Side chain choices for a minibinder against a phage WGR domain protein

A glutamate on a target loop stood out at this site, an acidic residue that the binder met with both hydrogen bonds and an aromatic ring. The rest of the site was mostly the target's N-terminal segment and a long, largely hydrophobic helical face. The target was a WGR domain-containing protein from unclassified Caudoviricetes, possibly just one domain of it.

Target sequence: MTERVQYPEVAWTCEYDDDRRWDGKAEGFEFSIRYQWAGRDKGFWCALVNSRAIQTGSGPHGYRFESAEAAKKAAVATMKDRIDAKVQVALNTLKTYTNYYVS

Starting 71-residue binder: MSEAAKKWKKGSPTWRLVKLQDDAQAAIDEMRAAGGNMSEDDKKRLLKKADRAIKALEDFLDDLRESAENQ

Predicted starting complex, target first:
């Protein structure tokens, strides 16, 4: 097939020379990858997608990433999951209405 | 077209997703508006429209998953 749909490409920029903060943009998504300077997550990274922190797991340390690269990878995966979920919701809604209409 | 279609470049992945969602919603809205008064010919037309929207969304999702293997 010559007509393919692709996930948006993320354009990353570094806020500081020492890579302490990365900002990312893609169509419909904004990303922030931040080193944590203080608090209970000091020494780790967090990832925000559209201004919401994403989780790595459950529990008190569920927002910690070991590196900027791990945080970026998780943020991109979150974008992909959200796009897929939007498609699936639309599909489920249509199938529900067509089943009702037929029955 | 929706205001979301104005936000995005025509033909981009995001634009296509919004377009597909808008088409699906239009089919749903027609079904809701028709209620019990729709002729059998109109029912067939709406079901065909809904089936096309379903296929387009399934093809879109398949294309995304296939492209992810190549990125």
């Amino acid at each position: 097939m010559t007509e393919r749909v692709q996930y948006p490409e993320v354009a990353w920029t570094c806020e500081y020379d020492d890579d302490r903060r990365w900002d990312g943009k893609a169509e419909g998504f904004e990303f922030s990858i931040r080193y944590q300077w203080a608090g209970r997550d000091k020494g780790f990274w967090c990832a925000l997608v559209n201004s919401r922190a994403i989780q790595t797991g459950s529990g008190p340390h569920g927002y910690r990433f070991e590196s900027a690269e791990a945080a970026k990878k998780a943020a991109v995966a979150t974008m992909k999951d959200r796009i897929d979920a939007k498609v699936q919701v639309a599909l489920n809604t249509l199938k529900t209405y067509t089943n009702y209409y037929v029955s | 077209m929706s205001e979301a279609a104005k936000k995005w470049k025509k033909g981009s992945p995001t634009w296509r997703l919004v377009k597909l969602q808008d088409d699906a919603q239009a089919a749903i809205d027609e079904m809701r508006a028709a209620g019990g008064n729709m002729s059998e010919d109109d029912k067939k037309r709406l079901l065909k429209k809904a089936d096309r929207a379903i296929k387009a969304l399934e093809d879109f999702l398949d294309d995304l998953r296939e492209s992810a293997e190549n990125q």

All structures and binding outcomes here came from computation, not experiment. Each round made one substitution in the baseline, meaning the best design up to that point.

Round 1 tried Arg16→Met in the binder's second helix, and predicted binding stayed about the same. Arginine had rested against target Val5, which methionine only grazed, and binder Leu47 lost contact with target Val102. Neither loss seemed to matter much, and Arg16 stayed.

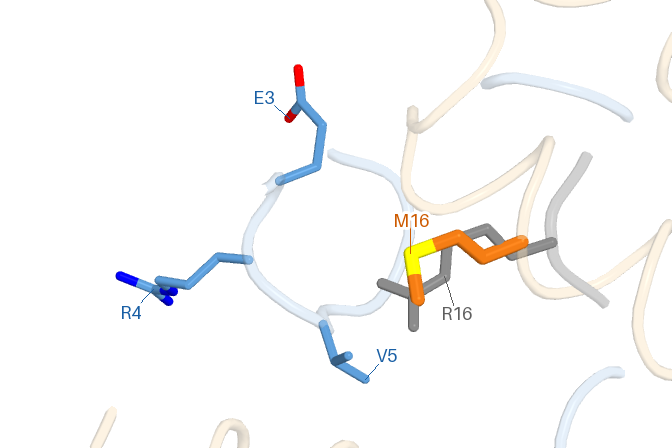
Arg16→Met beside target Glu3, Arg4 and Val5, with the old side chain gray, the new one orange and target residues blue. Throughout, dashed lines are the polar contacts of just the one model drawn; only those that persist from model to model count as bonds in the text.

Glu58→Ile, in the third helix, was predicted to weaken binding and was dropped. The glutamate had lain against target Leu91 and formed a salt bridge with Lys95. The variant could not be placed reliably on the target, but isoleucine cannot pair with a charge, so losing the bridge was a plausible cause.

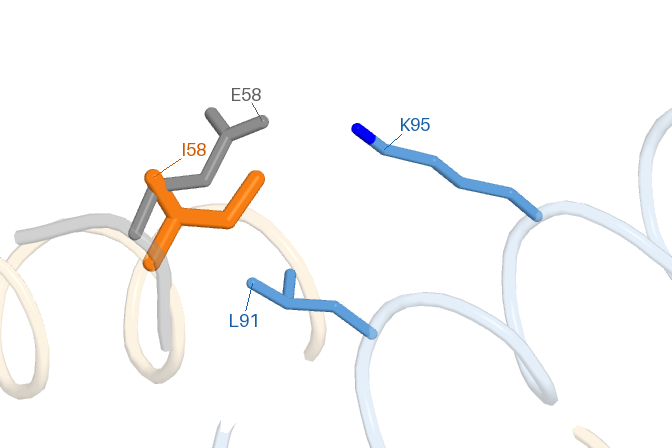
Glu58→Ile laid onto the earlier design's pose, with target Leu91 and Lys95.

Thr14→Met, early in the second helix, was predicted to strengthen binding greatly. Threonine had touched the loop glutamate, target Glu27, and hydrogen bonded to its backbone. Methionine still touched Glu27, bonded to it through its own backbone, and reached target Pro8, as binder Pro13 now did too. The longer, flexible side chain probably covered nonpolar surface beyond threonine's reach. This became the baseline.

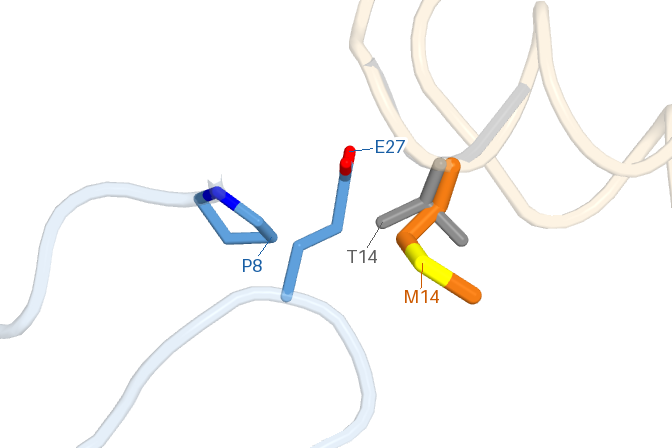
Thr14→Met with target Pro8 and Glu27.

Farther along that helix, Ile28→Phe weakened predicted binding. Isoleucine had sat against target Thr93, Leu94 and Tyr97, whereas the ring left Thr93 and added Thr98 and Tyr101. Other contacts formed elsewhere, but binder Pro13 and Met14 both lost target Pro8. The extra bulk may have shifted the helix at the expense of its other end, and Ile28 was retained.

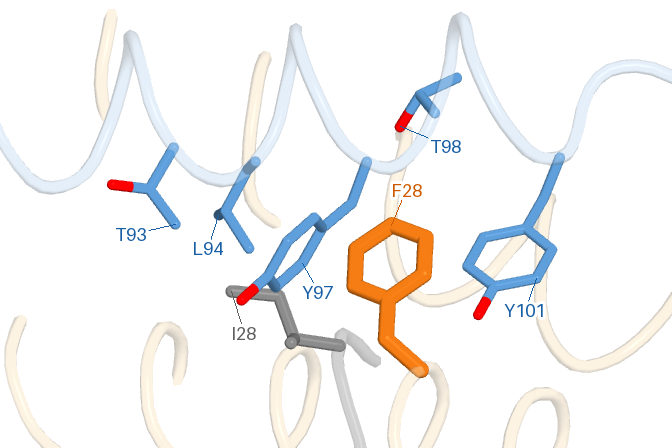
Ile28→Phe with target Thr93, Leu94, Tyr97, Thr98 and Tyr101.

Round 5 made Met14→Tyr, which was predicted to weaken binding sharply. Tyrosine touched target Pro8 and Ile83 and hydrogen bonded to the Gln6 backbone, but it gave up Glu27, while binder Pro13 came away from target Gln6 and Pro8. A rigid ring apparently could not settle where methionine had, so Met14 remained.

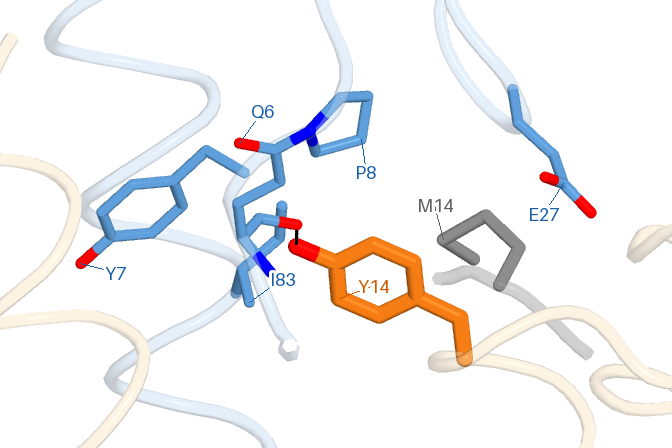
Met14→Tyr with target Gln6, Tyr7, Pro8, Glu27 and Ile83.

With Leu64→Ile in the third helix, modelled binding weakened, and leucine was kept. Both isomers touched target Val5, Gln6 and Tyr7, and the variant even added packing elsewhere. The contacts did not explain this result.

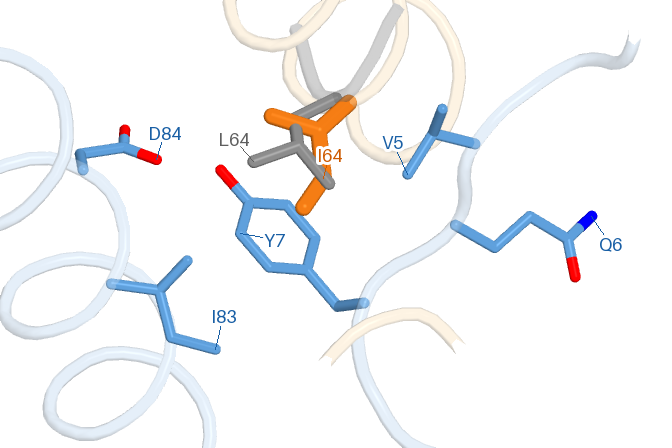
Leu64→Ile with target Val5, Gln6, Tyr7, Ile83 and Asp84.

Trp8→Tyr, in the loop before the second helix, was predicted to strengthen binding. Either ring lay against target Glu27 and Gly28. The difference appeared at binder Met14, which gained target Ile83 while losing its backbone hydrogen bond to Glu27. The smaller ring may have let this region seat more comfortably. Tyr8 joined Met14 in the baseline.

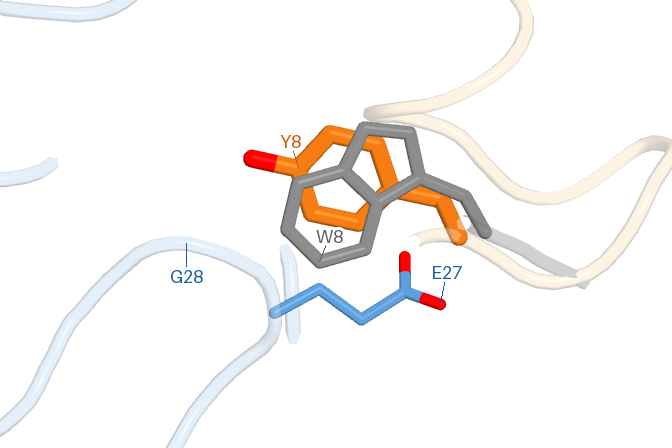
Trp8→Tyr with target Glu27 and Gly28.

Round 8 tried Leu64→Tyr, and predicted binding weakened severely. Leucine had fitted against target Val5, Gln6 and Tyr7, but the variant gave no trustworthy bound arrangement to inspect. Together with the isoleucine result, this suggested a spot sensitive to both size and branching. Leu64 stayed.

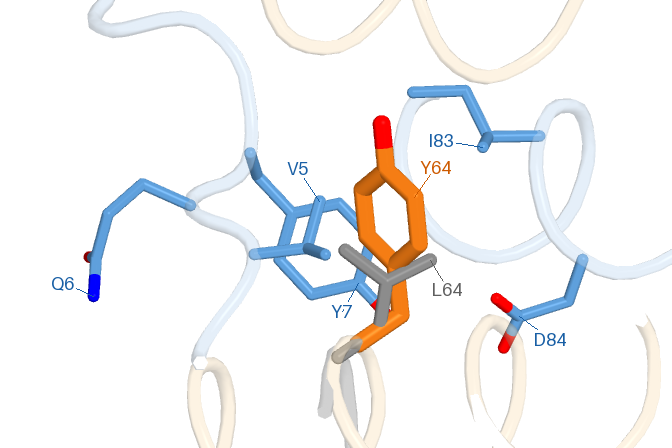
Leu64→Tyr with target Val5, Gln6, Tyr7, Ile83 and Asp84.

Glu66→Arg, late in the third helix, left predicted binding essentially unchanged and was not adopted. The glutamate's salt bridge with target Arg4 gave way to a glancing contact. Since even a charge reversal was tolerated, that bridge probably contributed little.

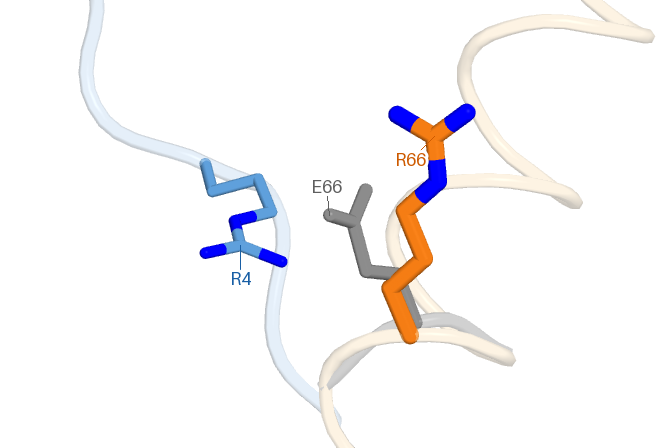
Glu66→Arg with target Arg4.

In the same helix, Phe60→Val was predicted to weaken binding by a wide margin. Phenylalanine had spanned target Val5 and Val87, linking the N-terminal segment to the helical face. Valine reached only Val5. Binder Leu17 picked up Val87, but that apparently could not replace the ring, and Phe60 was kept.

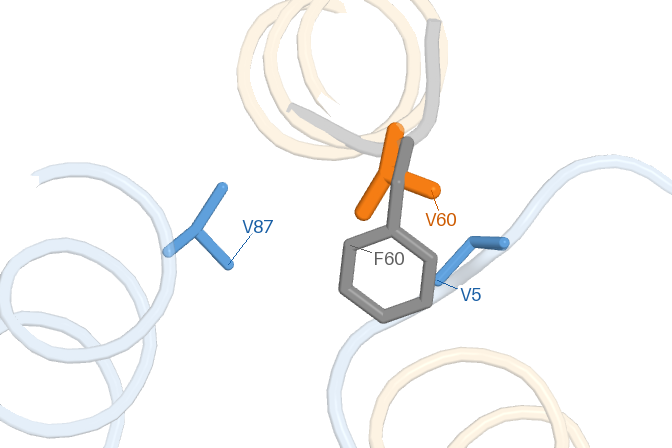
Phe60→Val with target Val5 and Val87.

Glu66→Asp made no appreciable difference to computed binding. The shorter acid lost the salt bridge and scarcely reached target Arg4, and binder Asp63 lost touch with that arginine too. This again suggested a dispensable pairing, and the baseline stood.

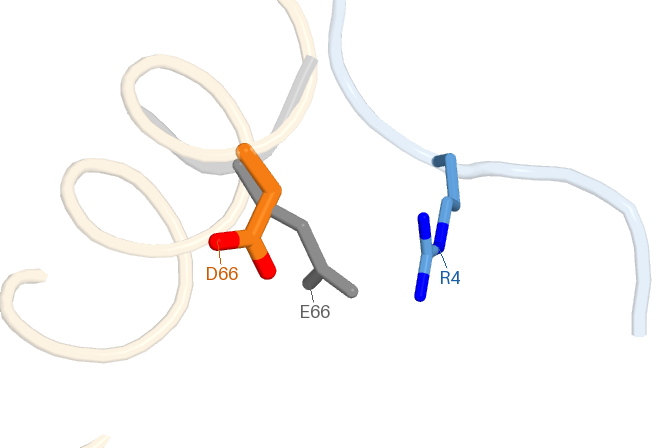
Glu66→Asp with target Arg4.

Round 12 put Leu61→Arg into the third helix and was predicted to strengthen binding. Leucine had touched target Asp84 and Val87, while arginine lay along Val87 and Leu91. Binder Pro13 gained target Val5, Tyr7 and Glu27, although some contacts lapsed, including that of binder Met14 with target Pro8. Arginine's aliphatic stem can pack on hydrophobic residues, and its charge may have suited nearby Asp84, though no salt bridge between them appeared. Arg61 was carried forward.

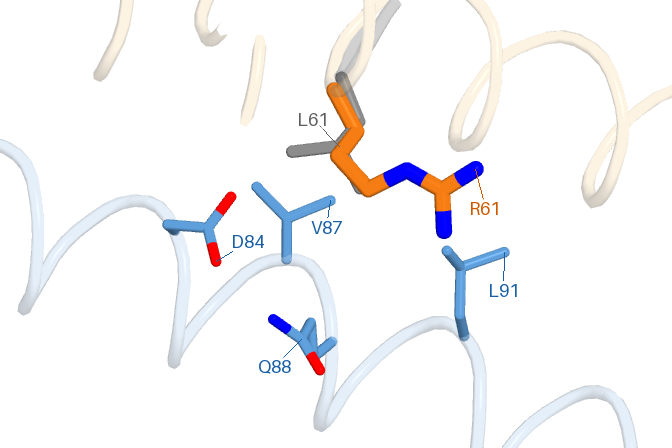
Leu61→Arg with target Asp84, Val87, Gln88 and Leu91.

Two residues along, Asp63→Tyr weakened modelled binding and was set aside. Aspartate had touched target Arg4, whereas tyrosine leaned on Val5 and hydrogen bonded to its backbone. Meanwhile binder Pro13, Glu66 and Ser67 lost their respective contacts with target Pro8, Arg4 and Gln6. The local gain may have been outweighed by disturbance along the target's N-terminal segment.

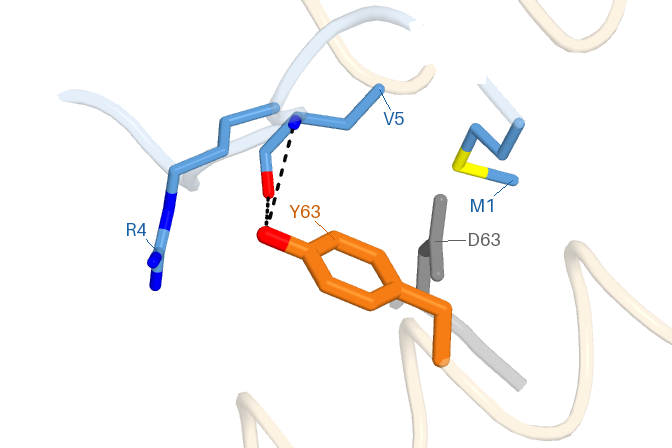
Asp63→Tyr with target Met1, Arg4 and Val5.

Pro13→His, at the start of the second helix, was predicted to weaken binding. Histidine kept target Val5, Tyr7 and Glu27 and made a backbone hydrogen bond to Glu27, but it lost Pro8. Despite gains at binder Leu64 and Ser67, Ser12 lost its hydrogen bond to target Glu27, and binder Phe60 left target Val5. Proline's compact, rigid ring probably helped organize this junction, and it was retained.

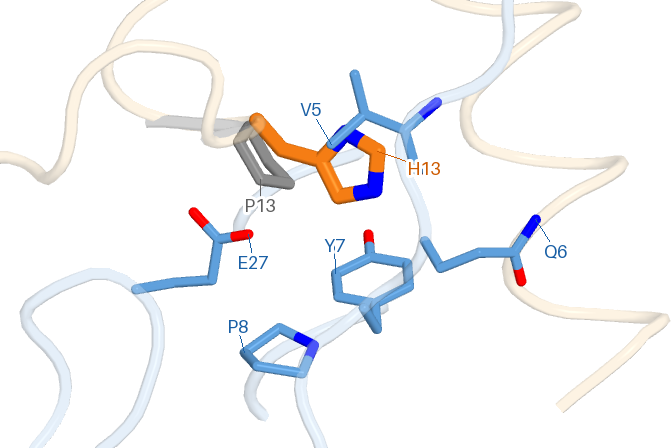
Pro13→His with target Val5, Gln6, Tyr7, Pro8 and Glu27.

Round 15 repeated Arg16→Met on the current baseline, with predicted binding holding about level. Once more, arginine's packing against target Val5 dwindled to a faint touch at no evident cost. Arg16 stayed.

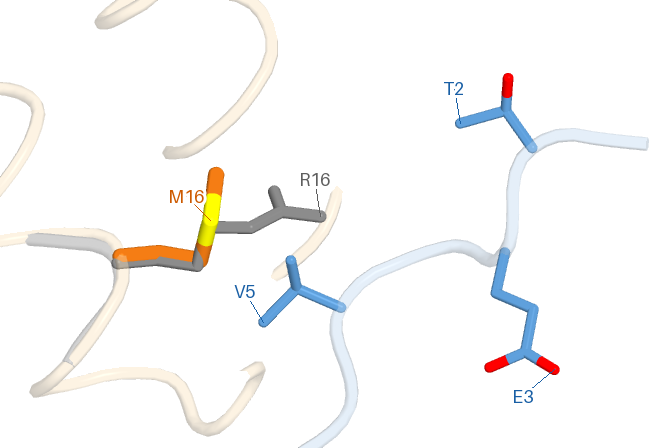
Arg16→Met with target Thr2, Glu3 and Val5.

Toward the far end of the second helix, Arg32→Thr was predicted neither to strengthen nor to weaken binding noticeably. Both side chains met target Tyr97 and Tyr101, so arginine's length and charge seemed unnecessary there. The baseline did not change.

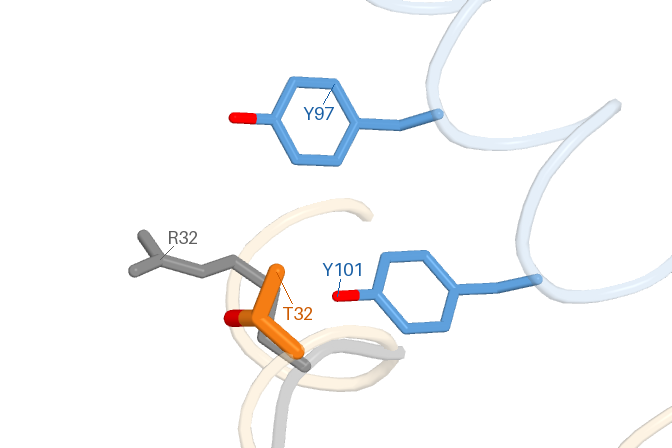
Arg32→Thr with target Tyr97 and Tyr101.

Leu17→Val, also in the second helix, weakened computed binding. Leucine had reached target Lys86 and Val87, but valine touched only Lys86. Nearby, target Leu91 traded contact with binder Arg61 for binder Ile54. The shorter side chain likely left Val87 less well covered, and leucine was kept.

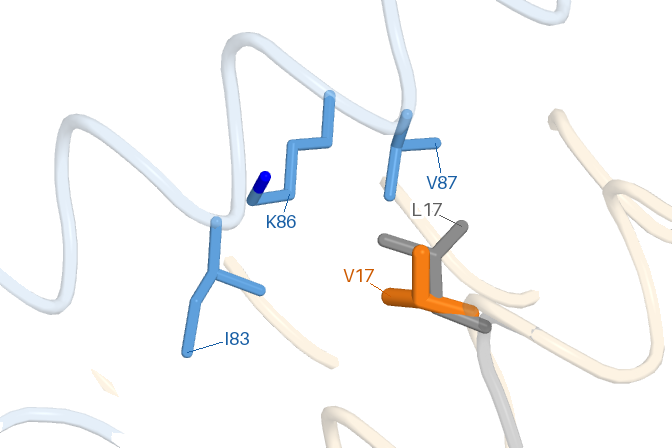
Leu17→Val with target Ile83, Lys86 and Val87.

At the binder's C terminus, Gln71→Trp was predicted to weaken binding greatly and was rejected. Glutamine had hydrogen bonded to target Lys80 and the backbone of Tyr7. Tryptophan lay against both, and against target Val76, but made neither bond. Added bulk was apparently a poor exchange for those polar links.

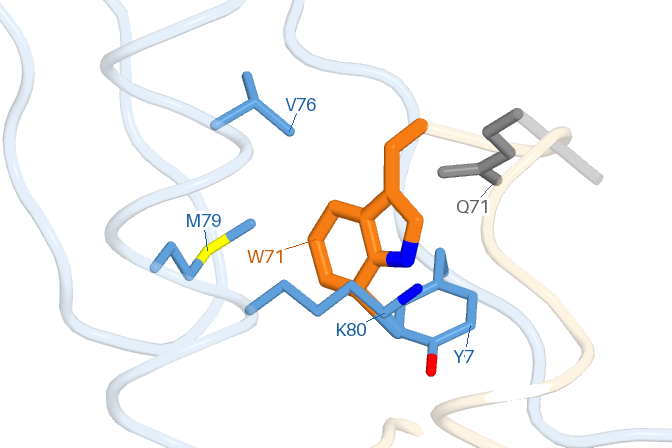
Gln71→Trp with target Tyr7, Val76, Met79 and Lys80.

The best design in the series was the round 12 baseline, combining Trp8→Tyr, Thr14→Met and Leu61→Arg. It was predicted to bind far more strongly than the start.

Final sequence: MSEAAKKYKKGSPMWRLVKLQDDAQAAIDEMRAAGGNMSEDDKKRLLKKADRAIKALEDFRDDLRESAENQ

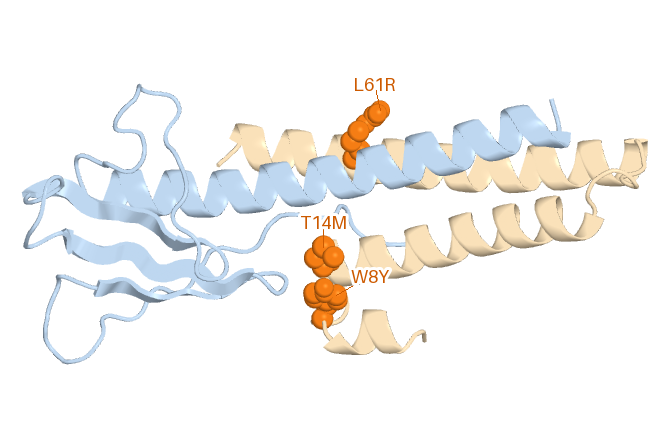
The whole final complex, with the target pale blue, the binder pale orange and side chains that differ from the start as orange spheres.

Overall, the predictions favored closely fitted hydrophobic side chains where the target's N-terminal segment met its helical face. On the binder, that meant a ring at Phe60, the reach of Leu17, the particular shape of Leu64, a compact Pro13 and a flexible Met14. Tyrosine was preferred to tryptophan at binder position 8, beside target Glu27, and arginine to leucine at position 61, over target Val87 and Leu91.

Among the binder's polar residues, the predictions favored keeping Glu58 opposite target Lys95, and Gln71 bonded to target Tyr7 and Lys80, while positions 16, 32 and 66 tolerated the alternatives tried. They argued against shrinking binder positions 17 or 60 to valine, changing the branching at 64, or placing aromatic rings at 13, 14, 28, 63, 64 or 71, even where a ring made new contacts.